Q: The target is a DUF2808 domain-containing protein from Cyanophyceae: MTSDDFQSNPQSRISSSSAGLASASLSSVRRKSALPLVRRAVRSSSDDTFATARSLGTYTGGRLNLRRRDSLSGQDRIDIFSLIVPNGVTLPAAAFRFSIQKGRVRYTLLGSVPSFGIPPQANFTQVLKGQGQINTNSVANTFGAPVVVYFQFERLGKKPTRYNFRVTSG

The starting minibinder is: MLMLKRGDAILFLWPLQVNGKTYYTFWFKVGDEIKSAKTTELPLTVTIKAGDYEYTYIIVKADDDDPNKVTVTLYKRRR

Computed backbone of the complex, before any changes:
């Protein structure tokens, strides 16, 4: 005998977050002693986990215009950037423009909903090389809590790689 | 981003369109049981067992005009 709770609940323009990569490996980075932040010049290691991702701030509306450039060299294989999207905010349609100076970079777009215990989830991944652009449609956060969007860059190979990206709307 | 809740069943669904192609990521949670998956093709059927019940989400189709608008059906069946 089947007891069915049938419901159809479509929702347009809904953005979401997901990923199982709030995995403990992100929080297992050991801290060095309380030395001056000169060691921060190796800054790349502090953005290798979701817990230590470099903040791009909180998007509250208006034009999206995010830029960063950095390098992945030596033992620094991963850079992660985070953007907070409050409940009720719509990320606009955007162009993600990138330039990879040498080698290849695996780009992963992830989202999480920390207050609901939803760890970072990879929604989209692509290996980047050279110059290019990736377009996304608008994505509304109607989840009922802040969403954290992550932009992850992983060096593929041994050679140092420099990258820059810009995410713009409009 | 969509949360669908019925009783103790929660579906988190993220349909995101990238360069014209829609990627569907979800978490399906019932009590302590969690299942997640990704797909670019619909329909998608996901089943989870929790306690005396089997829960099945069927994510059937996107709206022709808005790939972020989908039809989702939840079935709950005792054992």
């Amino acid at each position: 005998m089947t007891s069915d709770d049938f419901q159809s609940n479509p929702q347009s323009r809904i953005s979401s977050s997901s990923a199982g990569l709030a995995s403990a490996s992100l929080s297992s980075v050991r801290r060095k002693s309380a030395l001056p932040l000169v060691r921060r010049a190796v800054r790349s290691s502090s953005d290798d986990t979701f817990a230590t991702a470099r903040s791009l701030g909180t998007y509250t509306g208006g034009r999206l215009n995010l830029r960063r450039r950095d390098s992945l060299s030596g033992q620094d294989r991963i850079d992660i950037f985070s953007l907070i999207v409050p409940n009720g905010v719509t990320l606009p349609a955007a162009a993600f423009r990138f330039s990879i100076q040498k080698g290849r970079v695996r780009y992963t777009l992830l989202g999480s909903v920390p207050s609901f215990g939803i760890p970072p989830q990879a929604n989209f991944t692509q290996v980047l090389k050279g110059q290019g652009q990736i377009n996304t449609n608008s994505v509304a956060n109607t989840f009922g809590a802040p969403v954290v969007v992550y932009f992850q860059f992983e060096r593929l190979g041994k050679k140092p790689t420099r990258y820059n990206f810009r995410v713009t709307s409009g | 981003m969509l949360m669908l809740k019925r009783g103790d069943a929660i579906l988190f669904l993220w349909p995101l369109q990238v360069n014209g192609k829609t990627y569907y990521t979800f978490w399906f949670k019932v009590g302590d049981e969690i299942k997640s998956a990704k797909t670019t093709e619909l329909p998608l059927t996901v089943t989870i067992k929790a306690g005396d019940y089997e829960y099945t989400y069927i994510i059937v189709k996107a709206d022709d005009d808005d790939p972020n608008k989908v039809t989702v059906t939840l079935y709950k069946r005792r054992r």

Where do they meet?

A: Binder Met3, Phe12 and Trp27 cover a hydrophobic patch around target Phe116, Ile118 and Phe143. Binder residues 14 to 19 run past target Asn123, Phe124 and Asn135, and binder Met1 pairs backbones with target Ala140. Every structure and binding outcome here comes from computation, not experiment. Each candidate mutates the best binder so far, called the reference.

Q: Lys38 on strand 4 grazes target Ala122, while Ala37 and, on strand 7, Thr73 make no lasting contact. Would Ala37 to Lys, Lys38 to Asn and Thr73 to Lys change binding?

A: Yes, predicted binding is stronger, and this becomes the reference. In a different pose, Asn38 hydrogen-bonds to the backbone of target Ala122 and Asn123, Lys37 brushes target Ser15, and Lys73 stays free. A short amide plausibly suits that exposed backbone, though no mutation is tested alone.

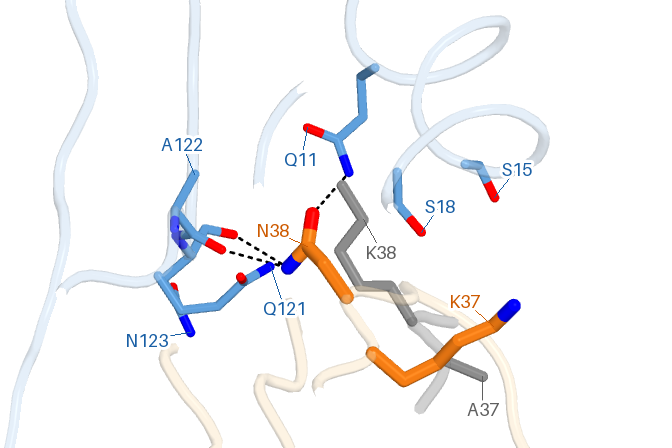
Lys38 to Asn and Ala37 to Lys (old side chains gray, new orange) near target Ser15, Ala122 and Asn123 (blue). Only one of the repeated predictions is pictured each time, with dashes for its possible hydrogen bonds; the discussion ignores those that don't recur across predictions.

Q: Trp14 on strand 2 lies against target Leu109, Leu110, Gly111 and Asn123, and Ser36 on strand 4 hydrogen-bonds to target Gln121. Would Trp14 to Phe with Ser36 to Tyr disrupt binding?

A: Yes, modelled binding weakens. Phe14 only skims target Asn123 and Val139, while Tyr36 hydrogen-bonds to the backbone of target Ala122, which binder Asn38 releases. The smaller ring at 14 may be unable to cover the same surface.

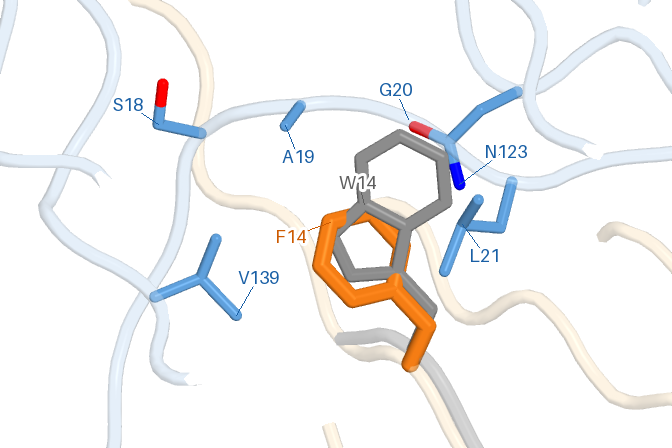
Trp14 to Phe, with target Asn123 and Val139.

Q: Phe12 on strand 2 meets target Phe116, Ile118 and Phe143, and loop residue Asn19 hydrogen-bonds to target Asn135. Does Phe12 to Leu with Asn19 to Gln improve binding, or is it a liability?

A: It's a predicted liability. The pose shifts and binder Thr25 leaves target Gln121, but both new residues keep the old partners, so their contacts don't explain it.

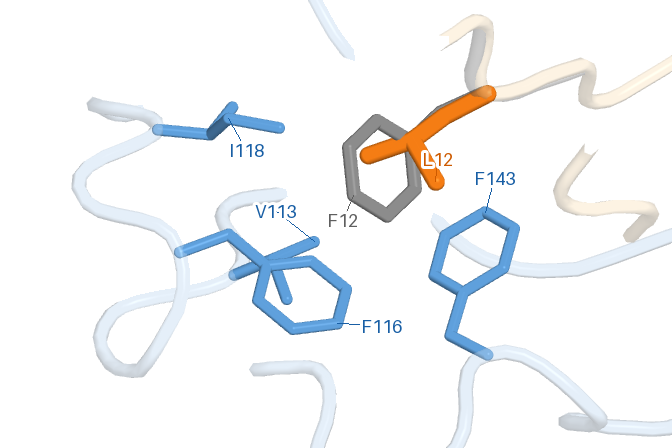
Phe12 to Leu, with target Val113, Phe116, Ile118 and Phe143.

Q: Val18 on strand 2 rests on target Phe124, and Lys29 on strand 3 grazes target Phe116. Would Val18 to His with Lys29 to Gln bind any differently from the reference?

A: Yes, far more strongly by prediction, making this the reference. His18 hydrogen-bonds to target Asn123 and nestles against Phe124, Ile134 and Thr136, while Gln29 has no stable partner. Binder Met1 also gains a backbone bond with target Phe143. Histidine's polar ring likely suits this partly polar, partly hydrophobic spot, although Gln29 may contribute.

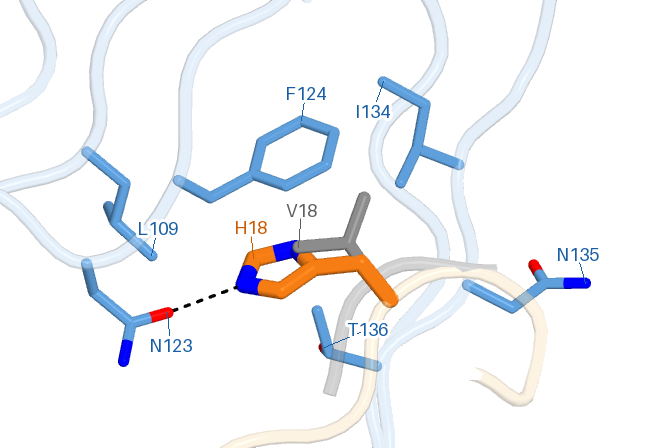
Val18 to His, with target Asn123, Phe124, Ile134 and Thr136.

Q: With His18 so placed, and Phe12 now against target Val113, Ile118 and Phe143, would Phe12 to Leu plus His18 to Val disrupt binding?

A: Yes, severely, in the model. The pose changes, Leu12 misses target Val113, and Val18 loses target Asn123 and Ile134. Valine's side chain cannot hydrogen-bond, which may account for part of the drop.

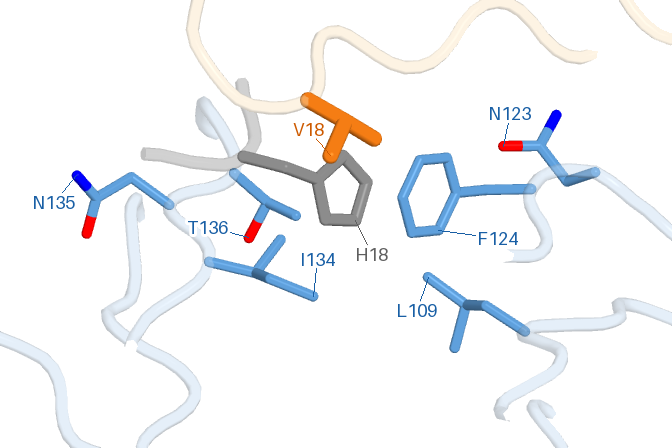
His18 to Val, with target Asn123, Phe124 and Ile134.

Q: Tyr75 on strand 7 leans on target Ser3, while Gln29 is unengaged. Do Gln29 to Asn and Tyr75 to Arg help or hurt?

A: They are expected to hurt greatly. This candidate cannot be placed reliably on the target, so there are no contacts to explain why.

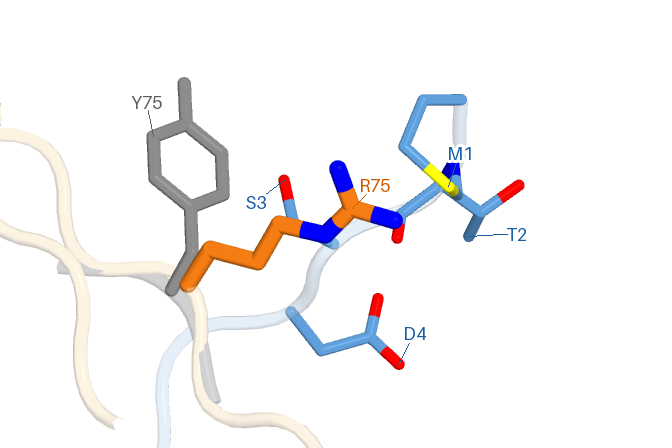
Tyr75 to Arg, overlaid on the reference pose near target Ser3 and Asp4.

Q: Ile10 on strand 2 has no regular partner, Ser36 now grazes target Gln121, and His18 bonds to target Asn123. Would Ile10 to Phe, His18 to Arg and Ser36 to Glu alter binding?

A: Yes, computed binding is far weaker, with no trustworthy pose. Arginine can hydrogen-bond but may be too long for histidine's niche; either other mutation could also be responsible.

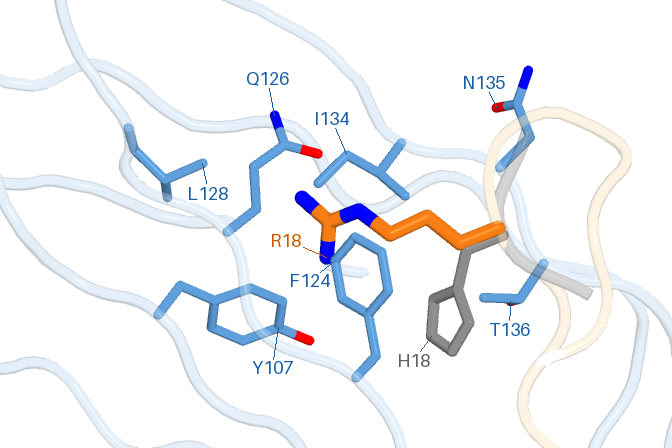
His18 to Arg, overlaid on the reference pose near target Phe124, Gln126 and Ile134.

Q: Ile34 on strand 4 makes no lasting contact, and Leu74 on strand 7 brushes target Asp4. Would Ile34 to Val with Leu74 to Ser disrupt binding?

A: No, predicted binding looks undisturbed, and the reference stays. Neither new residue engages the target, suggesting that these side chains add little to the interface.

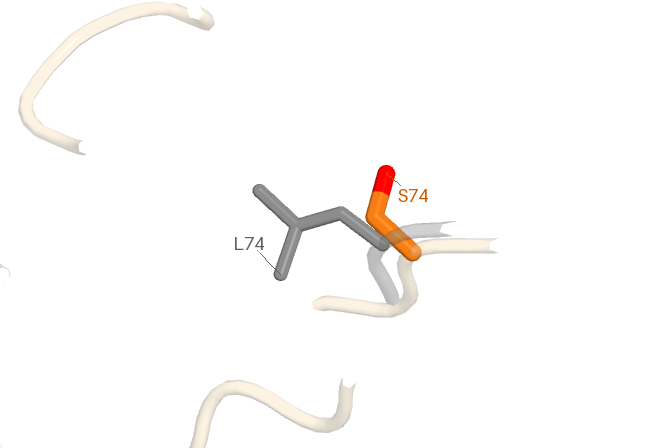
Leu74 to Ser, with no target residue near enough to draw.

Q: Gln17 on strand 2 rests against target Asn137 and bonds to it through its own backbone; Ile34 and loop residue Gly31 are unengaged. Are Gln17 to Met, Gly31 to Ala and Ile34 to Met an improvement or a liability?

A: A large liability, by prediction. No dependable pose emerges, leaving the cause unclear, though replacing a loop glycine can strain a turn.

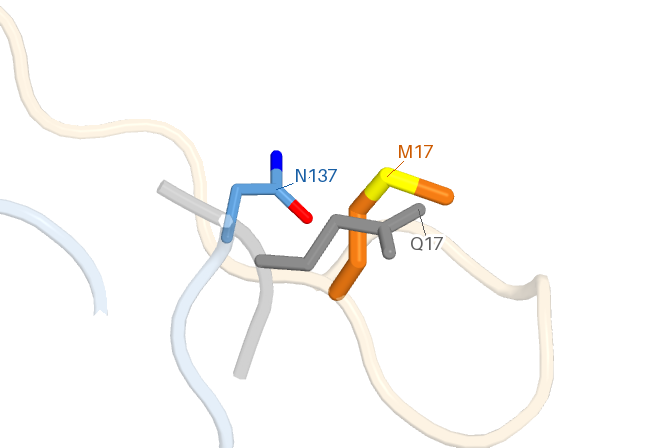
Gln17 to Met, with target Asn137.

Q: Would Gln17 to Tyr, at that same contact with target Asn137, change binding when paired with Gly7 to Lys, at a loop position without a partner?

A: Yes, modelled binding is much weaker, and the binder's placement is uncertain. A bulky ring or the lost glycine could be at fault, but no contacts are available to say.

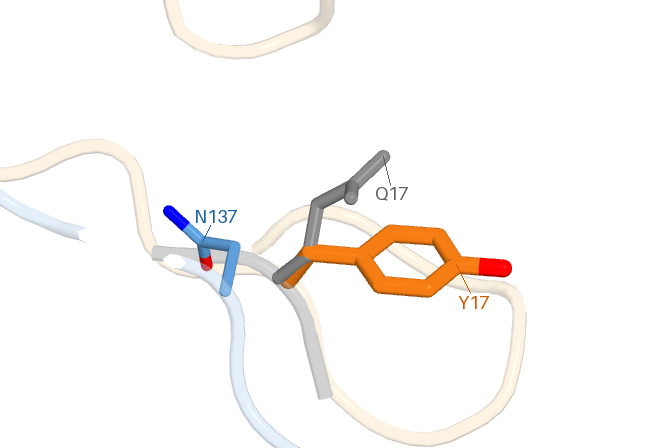
Gln17 to Tyr, with target Asn137.

Q: His18 bridges target Asn123 and Phe124, Leu74 skims target Asp4, and nearby Lys76 is free. Would His18 to Leu, Leu74 to His and Lys76 to Asn disrupt binding?

A: Yes, predicted binding falls sharply. Leu18 touches target Phe124, Gln126 and Ile134 but lacks the hydrogen bond, and His74 and Asn76 find no partner. Binder Met1 also loses backbone pairing with target Thr142 and Phe143. Hydrophobic contact alone seems a poor substitute at 18.

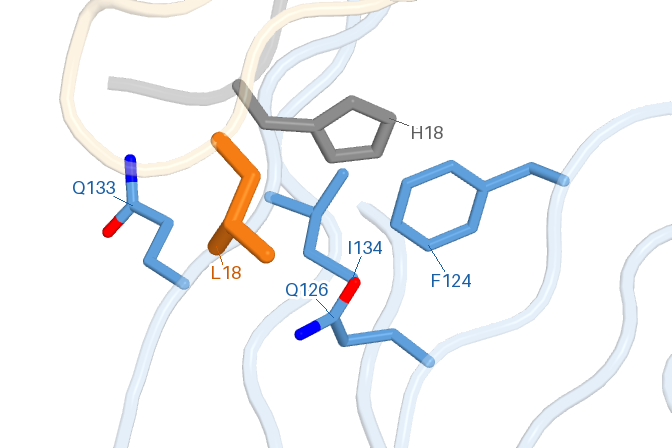
His18 to Leu, with target Phe124, Gln126 and Ile134.

Q: Take His18 to Val in that same niche, with Ser36 to Ala at the light contact with target Gln121. Does this candidate help or hurt?

A: It hurts computed binding badly. Ala36 settles against target Gln121, but Val18 keeps only target Phe124. That again suggests histidine's reach and polarity matter.

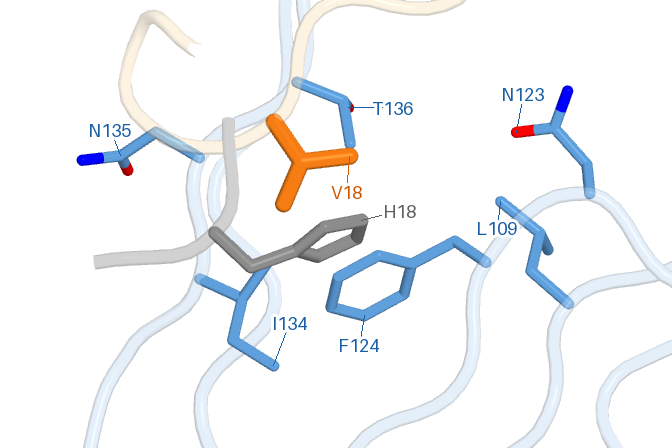
His18 to Val, with target Asn123, Phe124 and Thr136.

Q: Arg6 on strand 1 brushes target Asp5, Phe6 and Gln7, and Tyr23 on strand 3 lies against target Asn123 and Phe124. Would Arg6 to Ile with Tyr23 to Phe bind any differently?

A: Yes, far more weakly in the prediction, and in another pose. Ile6 loses those light contacts, while Phe23 keeps tyrosine's, including a backbone bond to target Asn123. Lost attraction to target Asp5 may matter, but the contacts hardly explain so large a drop.

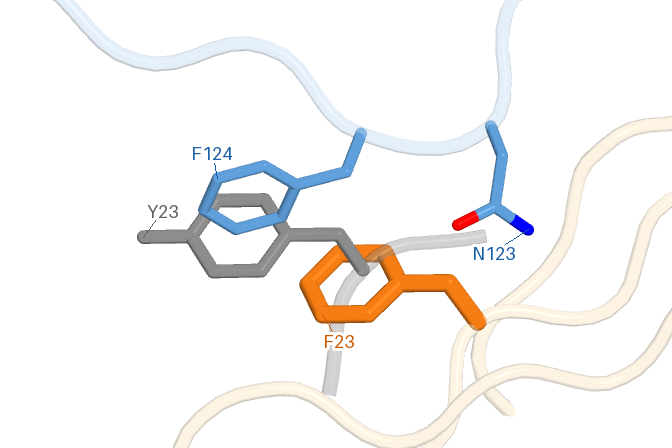
Tyr23 to Phe, with target Asn123 and Phe124.

Q: Gln17 contacts target Asn137, and Gln29 has no partner. Would Gln17 to Leu with Gln29 to His disrupt binding?

A: Yes, a severe disruption is predicted. Leu17 keeps glutamine's contacts and His29 grazes target Phe116. The cost may lie in the shifted pose, where binder Met1 and Asn38 lose hydrogen bonds to target Phe143 and Asn123, respectively.

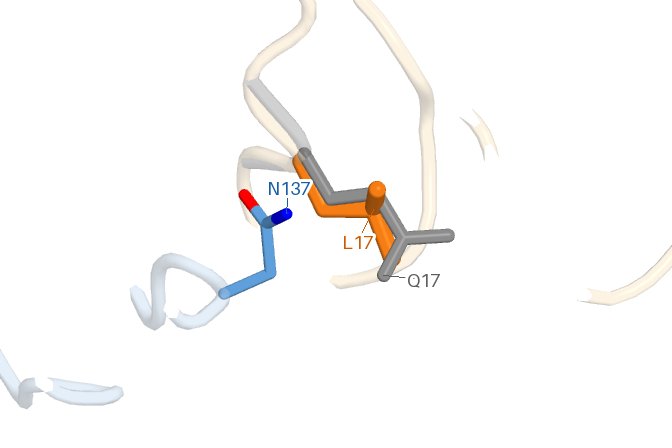
Gln17 to Leu, with target Asn137.

Q: Leu16 on strand 2 fits against target Thr136, Asn137 and Val139, while Gly31 makes no regular contact. Does Leu16 to Val with Gly31 to Ala improve binding, or is it a liability?

A: It's a major liability in the model. Val16 meets target Phe124 and Thr136 instead, and binder Met1 loses its hold on target Asn141 and Thr142. The shorter side chain may let the strand slide, though Ala31 could share the blame.

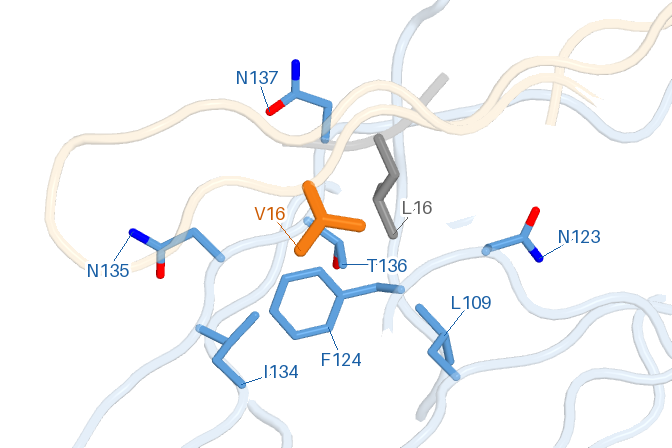
Leu16 to Val, with target Phe124, Thr136 and Asn137.

Q: Which design comes out best overall?

A: The one carrying Val18 to His, Lys29 to Gln, Ala37 to Lys, Lys38 to Asn and Thr73 to Lys, predicted to bind far better than the start: MLMLKRGDAILFLWPLQHNGKTYYTFWFQVGDEIKSKNTTELPLTVTIKAGDYEYTYIIVKADDDDPNKVTVKLYKRRR

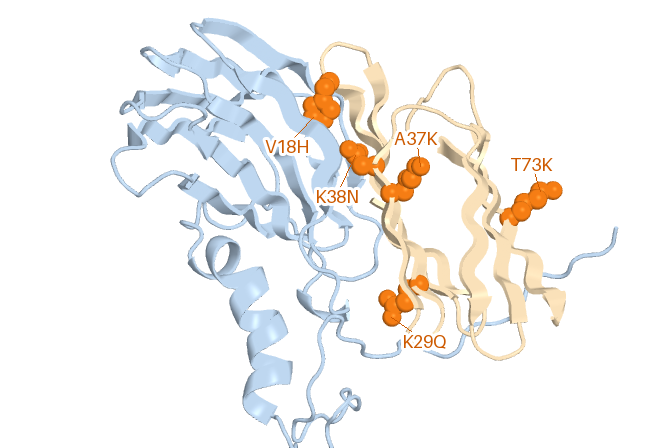
The final complex, with the target pale blue, the binder pale orange and the mutated side chains as orange spheres.

Q: What does this target want from a binder?

A: The predictions favor hydrophobic cover combined with hydrogen bonds around target Asn123. On the binder, that means Met3 and aromatic Phe12 and Trp27 over the hydrophobic patch, a large ring at 14, leucine's reach at 16, a compact polar ring at 18 and a short amide at 38. Binder Tyr23 and Thr25 also hold target Asn123, while binder Met1 and Asn19 pair with the target's backbone.

Binder positions 34 and 74 appear to tolerate smaller residues. The predictions disfavor candidates that shrink 12, 14 or 16, replace Gln17, or put an aliphatic side chain or arginine at 18. Because the mutations come in groups, each single-position preference remains an inference.